The surface we are looking at belongs to a glyoxalase, and it is made mostly of strands, bordered by loops, with aromatic and aliphatic side chains lying among charged ones. The binder was a helical miniprotein of 90 residues.

The target's sequence: MTDVSLITYTVTDLAAAKRFFGELIGAEPYADMPGYVGYRSGEIEIGLVPNAAKSEPDALPYWTVRDIAASVHALVDAGGTIVQEIRDVGYGLLVASVQDPNGAIVGLRQPPG

The starting binder: NQQEQEEEQQQQQLEYIAESVDWMEKQARKKLKNNPGLSPEERKREIRRMMQQLDNFELVQIRRLRGSPLEREAERMMLSLREQFRRLAQ

Predicted structure:
């Protein structure tokens, strides 16, 4: 069972992004922090992540998966390259990211059991 | 040089994390400690919302600090905040 659950957008002008995404989503953010602004849009969360400069992807979708090890293995078999190995980011939330053969990066997350 | 730029960006990212942790802690106190009219169900809902917010924040911040010497410090800040949220849930 796999679905997109979070899309992050790396933005350089957070105030402008809040105006833009606030208009697009039609709601106030549920989190409004210096390092993260979060919106809920239906069953998907939209995260604005301020960033000074860098070569991070402009948008990164995170897919919720049941078995992140199996998912990463299947994606590598399908031609993917691991960008971030499976990692526990706290109390059992596992994440990873894989780049497809064309350079697109997807995130994976497995909620704690 | 690239190493100095990378270190400066990682330090800036750690500062964003520290400020955001402070923000989340203050929001939890405001919404939970300083709101005696909150029903038990509203309280549970707010704690769940705050935990999900923290999950998303930690997920994006680990991506930015992966492999840096500052990663462990960031993880310790996040774990400390989760423990505070758990105490507020009791």
């Amino acid at each position: 069972m796999t679905d997109v659950s979070l899309i992050t957008y790396t933005v350089t002008d957070l105030a402008a992004a809040k105006r833009f995404f606030g208009e697009l989503i039609g709601a106030e953010p549920y989190a409004d922090m210096p390092g993260y602004v979060g919106y809920r849009s239906g069953e998907i969360e939209i995260g604005l992540v301020p960033n000074a400069a860098k070569s991070e992807p402009d948008a990164l979708p995170y897919w919720t998966v049941r078995d992140i090890a199996a998912s990463v293995h299947a994606l590598v078999d399908a031609g993917g390259t691991i960008v971030q190995e499976i990692r526990d980011v706290g109390y059992g939330l596992l994440v990873a990211s894989v780049q497809d053969p064309n350079g697109a990066i997807v995130g994976l997350r497995q909620p704690p059991g | 040089n690239q190493q100095e730029q990378e270190e400066e960006q990682q330090q800036q990212q750690l500062e964003y994390i520290a400020e955001s942790v402070d923000w989340m802690e203050k929001q939890a106190r405001k919404k939970l400690k300083n709101n005696p009219g909150l029903s038990p169900e509203e309280r549970k809902r707010e704690i769940r919302r705050m935990m999900q917010q923290l999950d998303n924040f930690e997920l994006v911040q680990i991506r930015r600090l992966r492999g840096s010497p500052l990663e462990r410090e960031a993880e310790r800040m996040m774990l400390s905040l989760r423990e505070q949220f758990r105490r507020l849930a009791q």

Every structure and every verdict on binding here was computed, and none was measured. Each design was built on the best so far, which I will call the working design.

The first design combined N56Q and E58Y in the binder's second helix with E75K in its third, and appeared to impair predicted binding. Neither it nor the starting binder settled into a reliable position on the target, so there were no contacts to explain the difference.

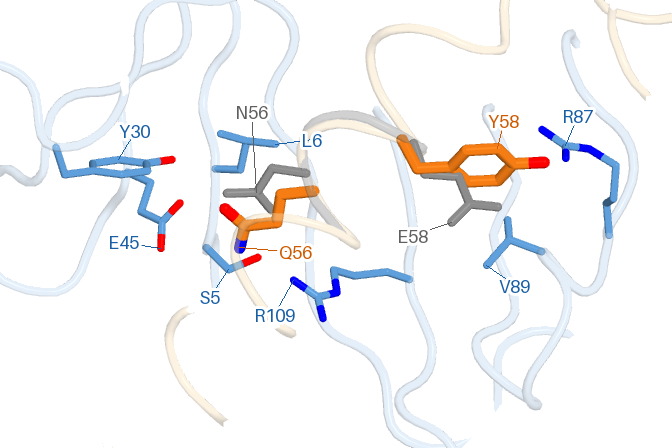
N56Q and E58Y near the target's Leu6, Glu45 and Val89, with old side chains gray, new ones orange and target residues blue. Throughout, dashed lines are the polar contacts of just the one model drawn; only those that persist from model to model count as bonds in the text.

Taken alone, I62M was predicted to bind more tightly than the start, and it became the working design. The binder now had a credible placement, with Met62, in the second helix, just grazing the target's Gln84 and Arg87. Such light contact hardly explains the gain.

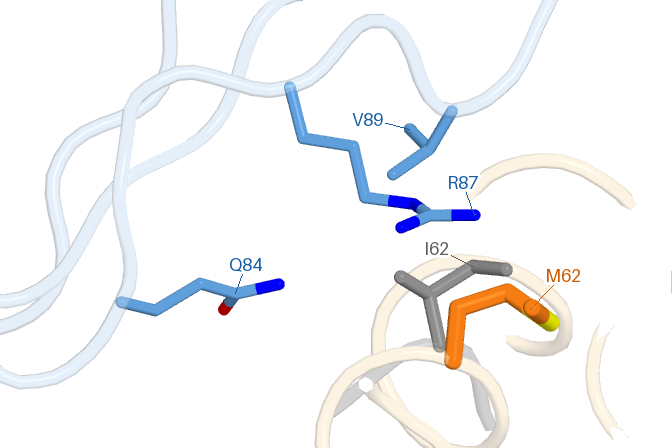
I62M near the target's Gln84, Arg87 and Val89.

Now, when it came to Y16R, L59E, R64Y and E71D, modelled binding got worse. The placement became uncertain again. The binder's Leu59 had rested against the target's Tyr62 and Val95, a greasy spot that would plausibly resist a carboxylate. Binder residues Arg64 and Glu71 had also made salt bridges, to the target's Glu56 and Arg87, so the blame could not be assigned.

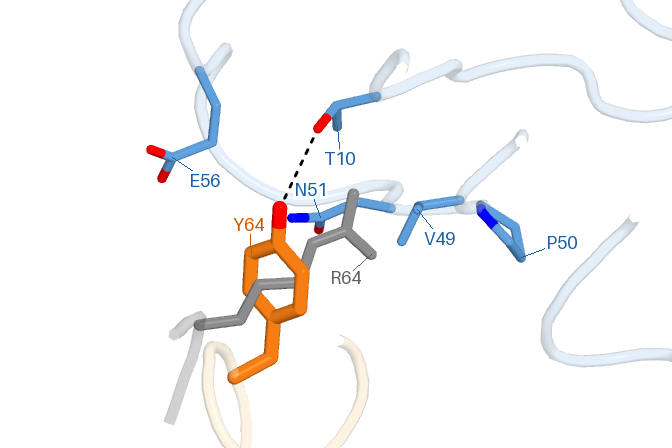
R64Y near the target's Pro50, Asn51 and Glu56.

Q52N, R63L, E71W and R86M together appeared to impair predicted binding severely. No dependable docking remained. All the replaced residues had made polar contacts with the target: Gln52 with Glu45, Arg63 with Thr8, Tyr62 and Glu56, Glu71 with Arg87, and Arg86 with Tyr91. Disturbing them all at once may have been too much.

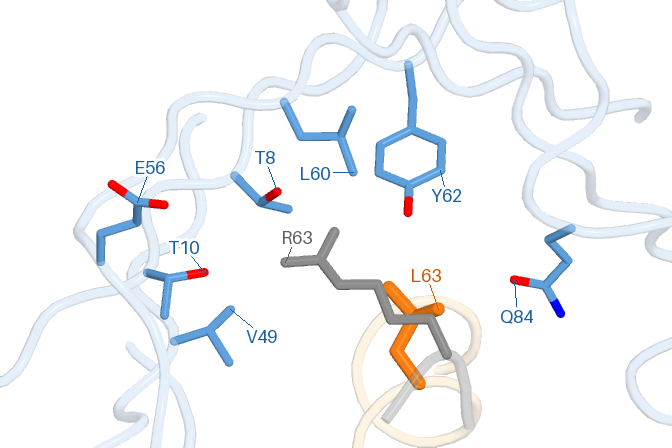
R63L near the target's Thr8, Glu56, Leu60 and Tyr62.

The design with Y16H, E19K, Q61F and R63L was expected to bind less tightly than the working design. It too lacked a trustworthy placement. Besides giving up the polar contacts of the binder's Arg63, it replaced Gln61, which had hydrogen-bonded to the backbone of the target's Gly35, something a phenylalanine side chain cannot do.

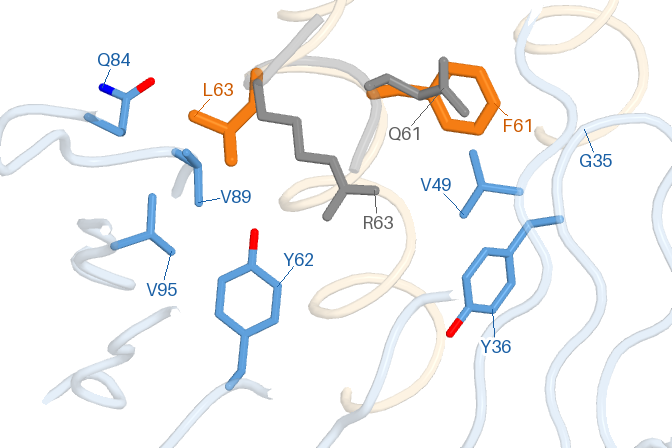
R63L and Q61F near the target's Gly35, Tyr36 and Tyr62.

With Q53D, D55M and R64Q, all in the second helix, computed binding got better, and all were carried forward. The binder's Asp53 stayed against the target's Tyr30 and gained a salt bridge to Arg40. Met55 extended its predecessor's contact with the target's Leu93 to Tyr91 and Pro112, a nonpolar patch that should suit methionine better than aspartate. Gln64 lay against the target's Val49 and Asn51, so the old salt bridge from that position was evidently dispensable here.

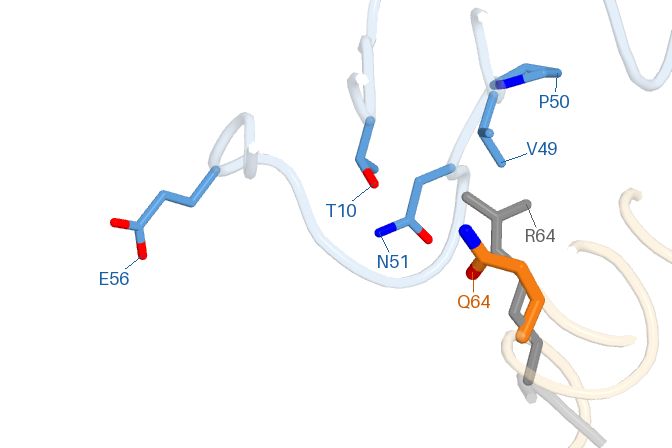
R64Q near the target's Val49, Asn51 and Glu56.

E19F, in the first helix, appeared to weaken binding in the prediction. Glu19 had leaned on the target's Pro34, whereas the phenylalanine found no lasting partner. The binder's Gln9 also lost the target's Ala53, and its Tyr16 lost Gly35 and Pro50, suggesting that the bulky ring unsettled this helix.

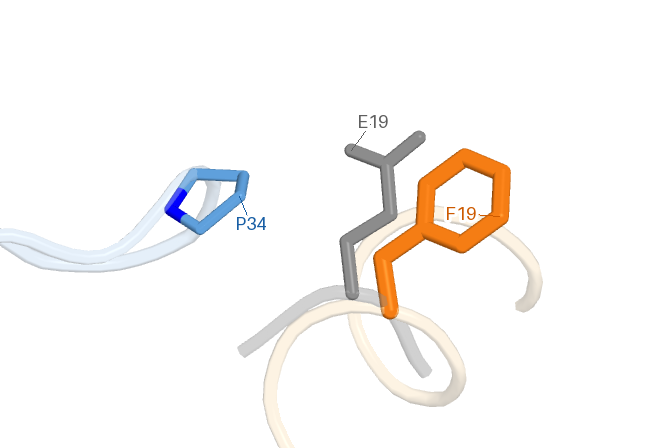
E19F near the target's Pro34.

The variant carrying Q9M, R63F and R82N was predicted to bind about as tightly as the working design, and was set aside. Phe63 gave up hydrogen bonds to the target's Thr8 and Tyr62 but kept Leu60 and reached Ser97. Met9 added contact with the target's Ala52, and Asn82 hydrogen-bonded to its Tyr91. Gains and losses may have cancelled, and arginine was apparently not indispensable at binder position 63.

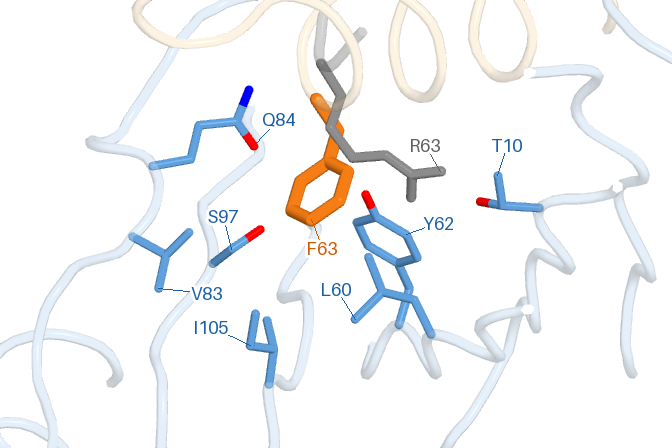
R63F near the target's Leu60, Tyr62 and Ser97.

As for Q9R, F57V and E58R, modelled binding stayed about where it was, and none was kept. The contacts changed little too. Arg9 still lay on the target's Ala53, the smaller Val57 still reached its Met33 and Tyr36, and Arg58 only skimmed the stretch from Val89 to Tyr91.

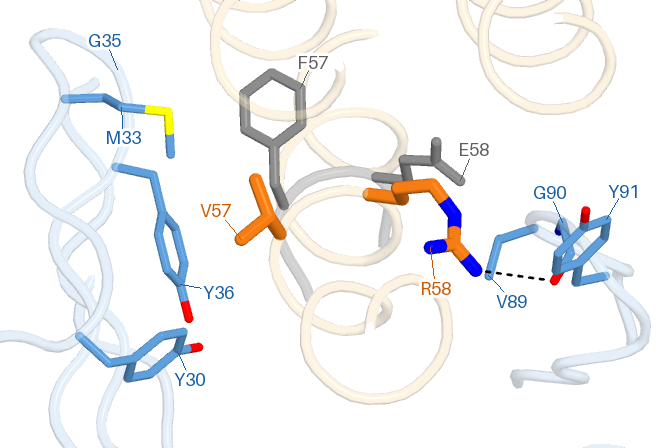
F57V and E58R near the target's Met33, Tyr36 and Val89.

Q9R, this time with E75K and R82F, appeared to improve predicted binding, giving a new working design. Arg9 now hydrogen-bonded with the target's Asn51, backbone included. In the third helix, Lys75 reached the backbone of the target's Asp88 and lay along Val89, while Phe82 took over the contact with Tyr91. Q9R and E75K had each appeared before without a gain, so their company probably mattered.

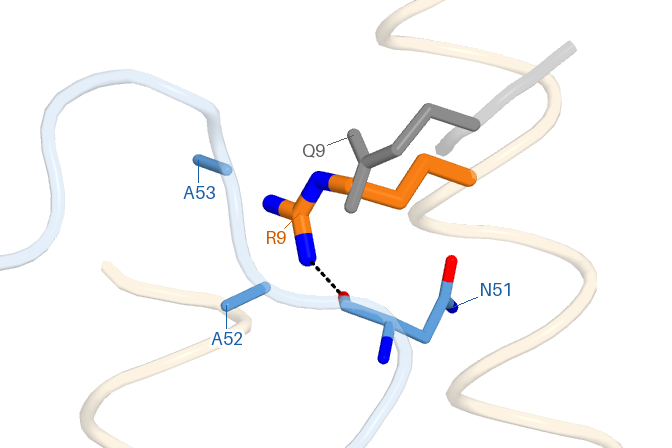
Q9R near the target's Asn51, Ala52 and Ala53.

The design with Q13N, E19Q and R72Q was also computed to bind more tightly, and was adopted. Gln13 had hydrogen-bonded to the target's Asn51, and the shorter Asn13 nestled against that residue and bonded to its backbone as well. This is the likeliest explanation, since Gln19 still only brushed the target's Pro34 and position 72 had no steady partner.

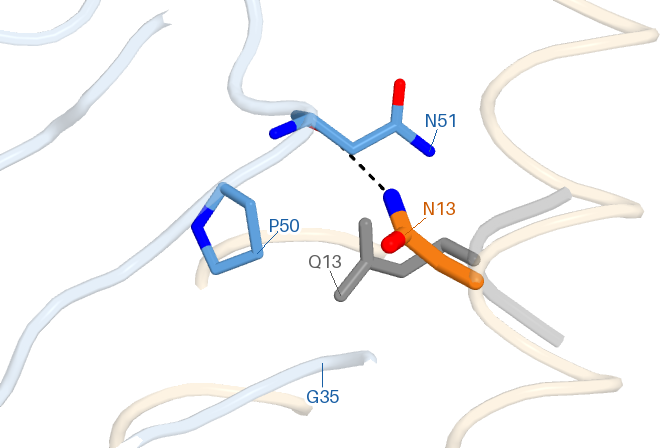
Q13N near the target's Pro50 and Asn51.

When it came to Q12Y, R49W and M55S, predicted binding got worse. Ser55 kept the target's Tyr91 but lost Leu93 and Pro112, presumably being too small to cover the patch. Tyr12 lost the glutamine's hydrogen bond to the target's Asn51, and Arg9 also let go of that residue. Trp49 hardly reached the target's Arg40.

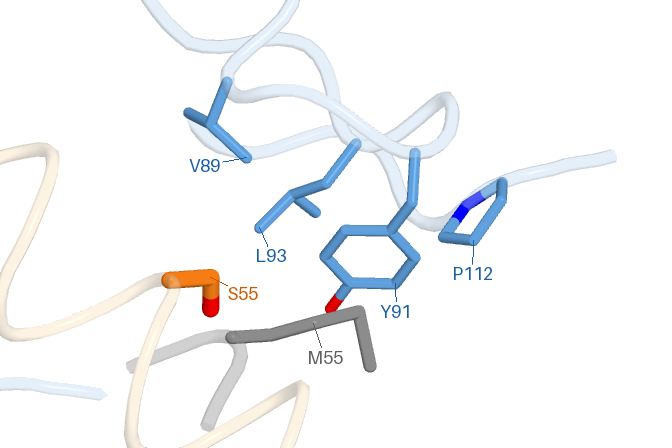
M55S near the target's Tyr91, Leu93 and Pro112.

D53E with F57Y appeared to impair modelled binding greatly. Yet Glu53 kept the target's Tyr30 and the salt bridge to Arg40, and Tyr57 kept its Met33 and Tyr36. The binder's distant Arg9 lost its hold on the target's Asn51. Slightly larger side chains may have shifted the binder, but the local contacts do not explain so large a drop.

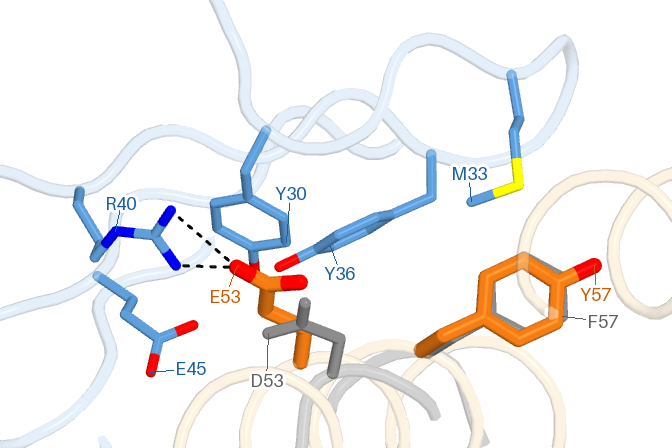
D53E and F57Y near the target's Tyr30, Met33, Tyr36 and Arg40.

The E15Q, R49K and G67D variant was expected to bind about as well as the working design, which stayed in place. Lys49 eased a close approach of like charges with the target's Arg40, but lost most of the packing there. Neither Gln15 nor the loop residue Asp67 held any steady contact.

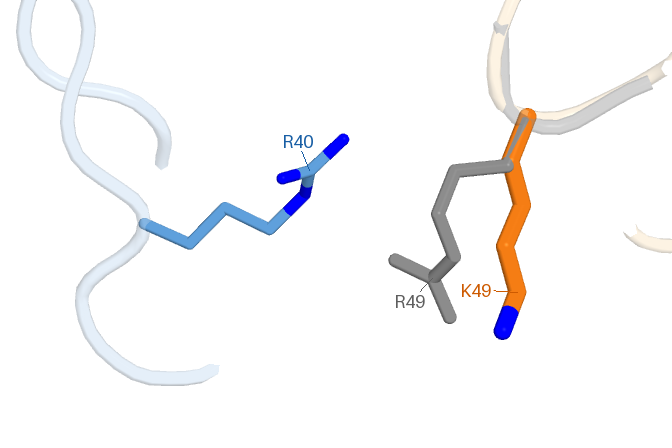
R49K near the target's Arg40.

With I17V, Q52E, L59I and L79N, computed binding got better, and the set was retained. Glu52, whose predecessor had scarcely met the target's Glu45, formed a salt bridge with Arg109. Ile59 kept the target's Tyr62, Val95 and Arg109 and added Leu93, perhaps because its branched shape fitted that surface more fully. Val17 made no lasting contact, and Asn79 stayed on the target's Tyr91.

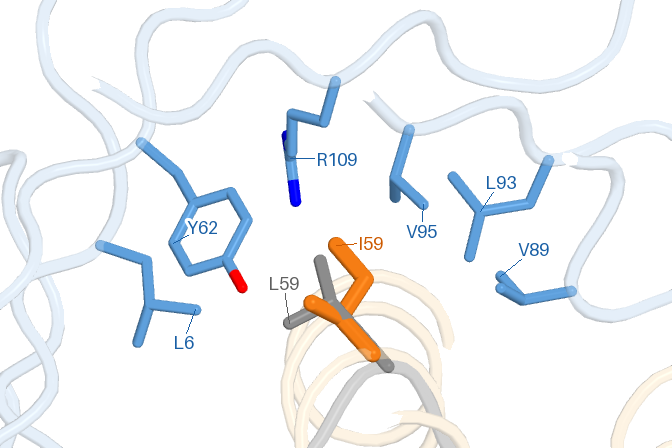
L59I near the target's Tyr62, Leu93, Val95 and Arg109.

E52R with N56S appeared to improve predicted binding, and both were kept. Arg52 surrendered that new salt bridge and only grazed the target's Glu45, so the bridge was not essential. Ser56, like the asparagine, sat on the target's Leu6 and hydrogen-bonded to Glu45 and Arg109. A smaller residue might sit more comfortably there, but the contacts leave the gain unexplained.

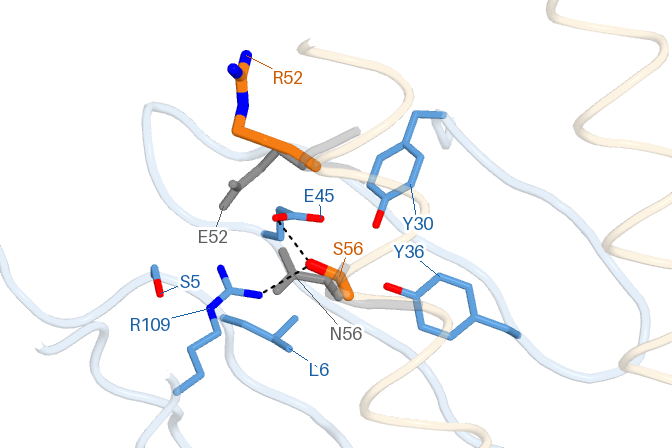
N56S and E52R near the target's Leu6, Glu45 and Arg109.

Taken alone, S56T was predicted to bind about as tightly as the working design, and was not adopted. Threonine preserved the hydrogen bonds to the target's Glu45 and Arg109 and the contact with Leu6. Its extra packing against Glu45 brought no evident benefit.

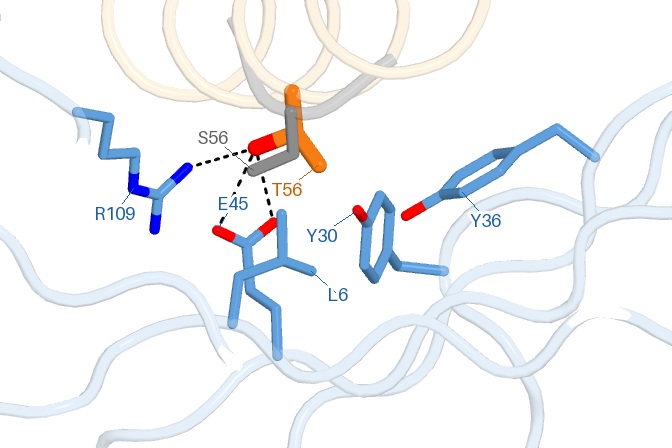
S56T near the target's Leu6, Glu45 and Arg109.

The best design overall was therefore the one that took in E52R and N56S. It had a confidently modelled interface and far better predicted binding than the start.

Its sequence: NQQEQEEERQQQNLEYVAQSVDWMEKQARKKLKNNPGLSPEERKREIRRMMRDLMSFEIVQMRQLRGSPLEQEAKRMMNSLFEQFRRLAQ

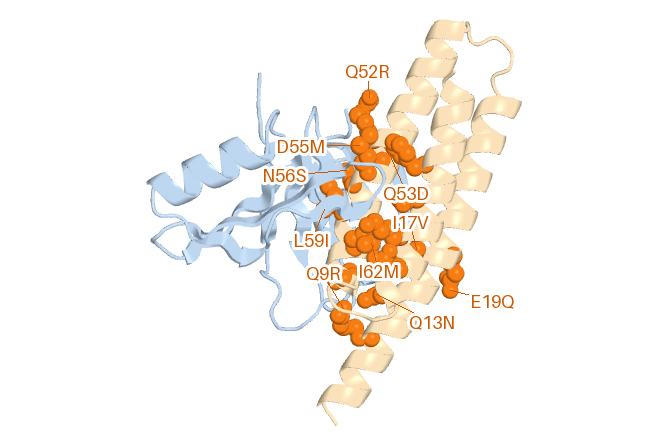
The final complex, with the target pale blue, the binder pale orange and side chains that differ from the start as orange spheres.

So what does this target want? Most substitutions came in groups, so these are inferences. The predictions favor a second helix laid across the strands, with nonpolar side chains at binder positions 55, 57 and 59: methionine on the target's Tyr91, Leu93 and Pro112, phenylalanine on Met33 and Tyr36, and isoleucine on Tyr62 and Val95. Between them, they favor aspartate at 53 for the target's Arg40 and a small hydroxyl residue at 56 for Glu45 and Arg109. Methionine at 62 helped on its own.

At the edges, the predictions favor the binder's Arg9, Asn13 and Gln64 hydrogen-bonding to the target's Asn51. From the third helix, Glu71, Lys75 and Phe82 meet the target's Arg87, Asp88 and Tyr91, respectively. The clearest thing to avoid is phenylalanine at binder position 19. With less certainty, the predictions also argue against serine at 55, a charge at 59, leucine at 63, and enlarging 53 and 57 together.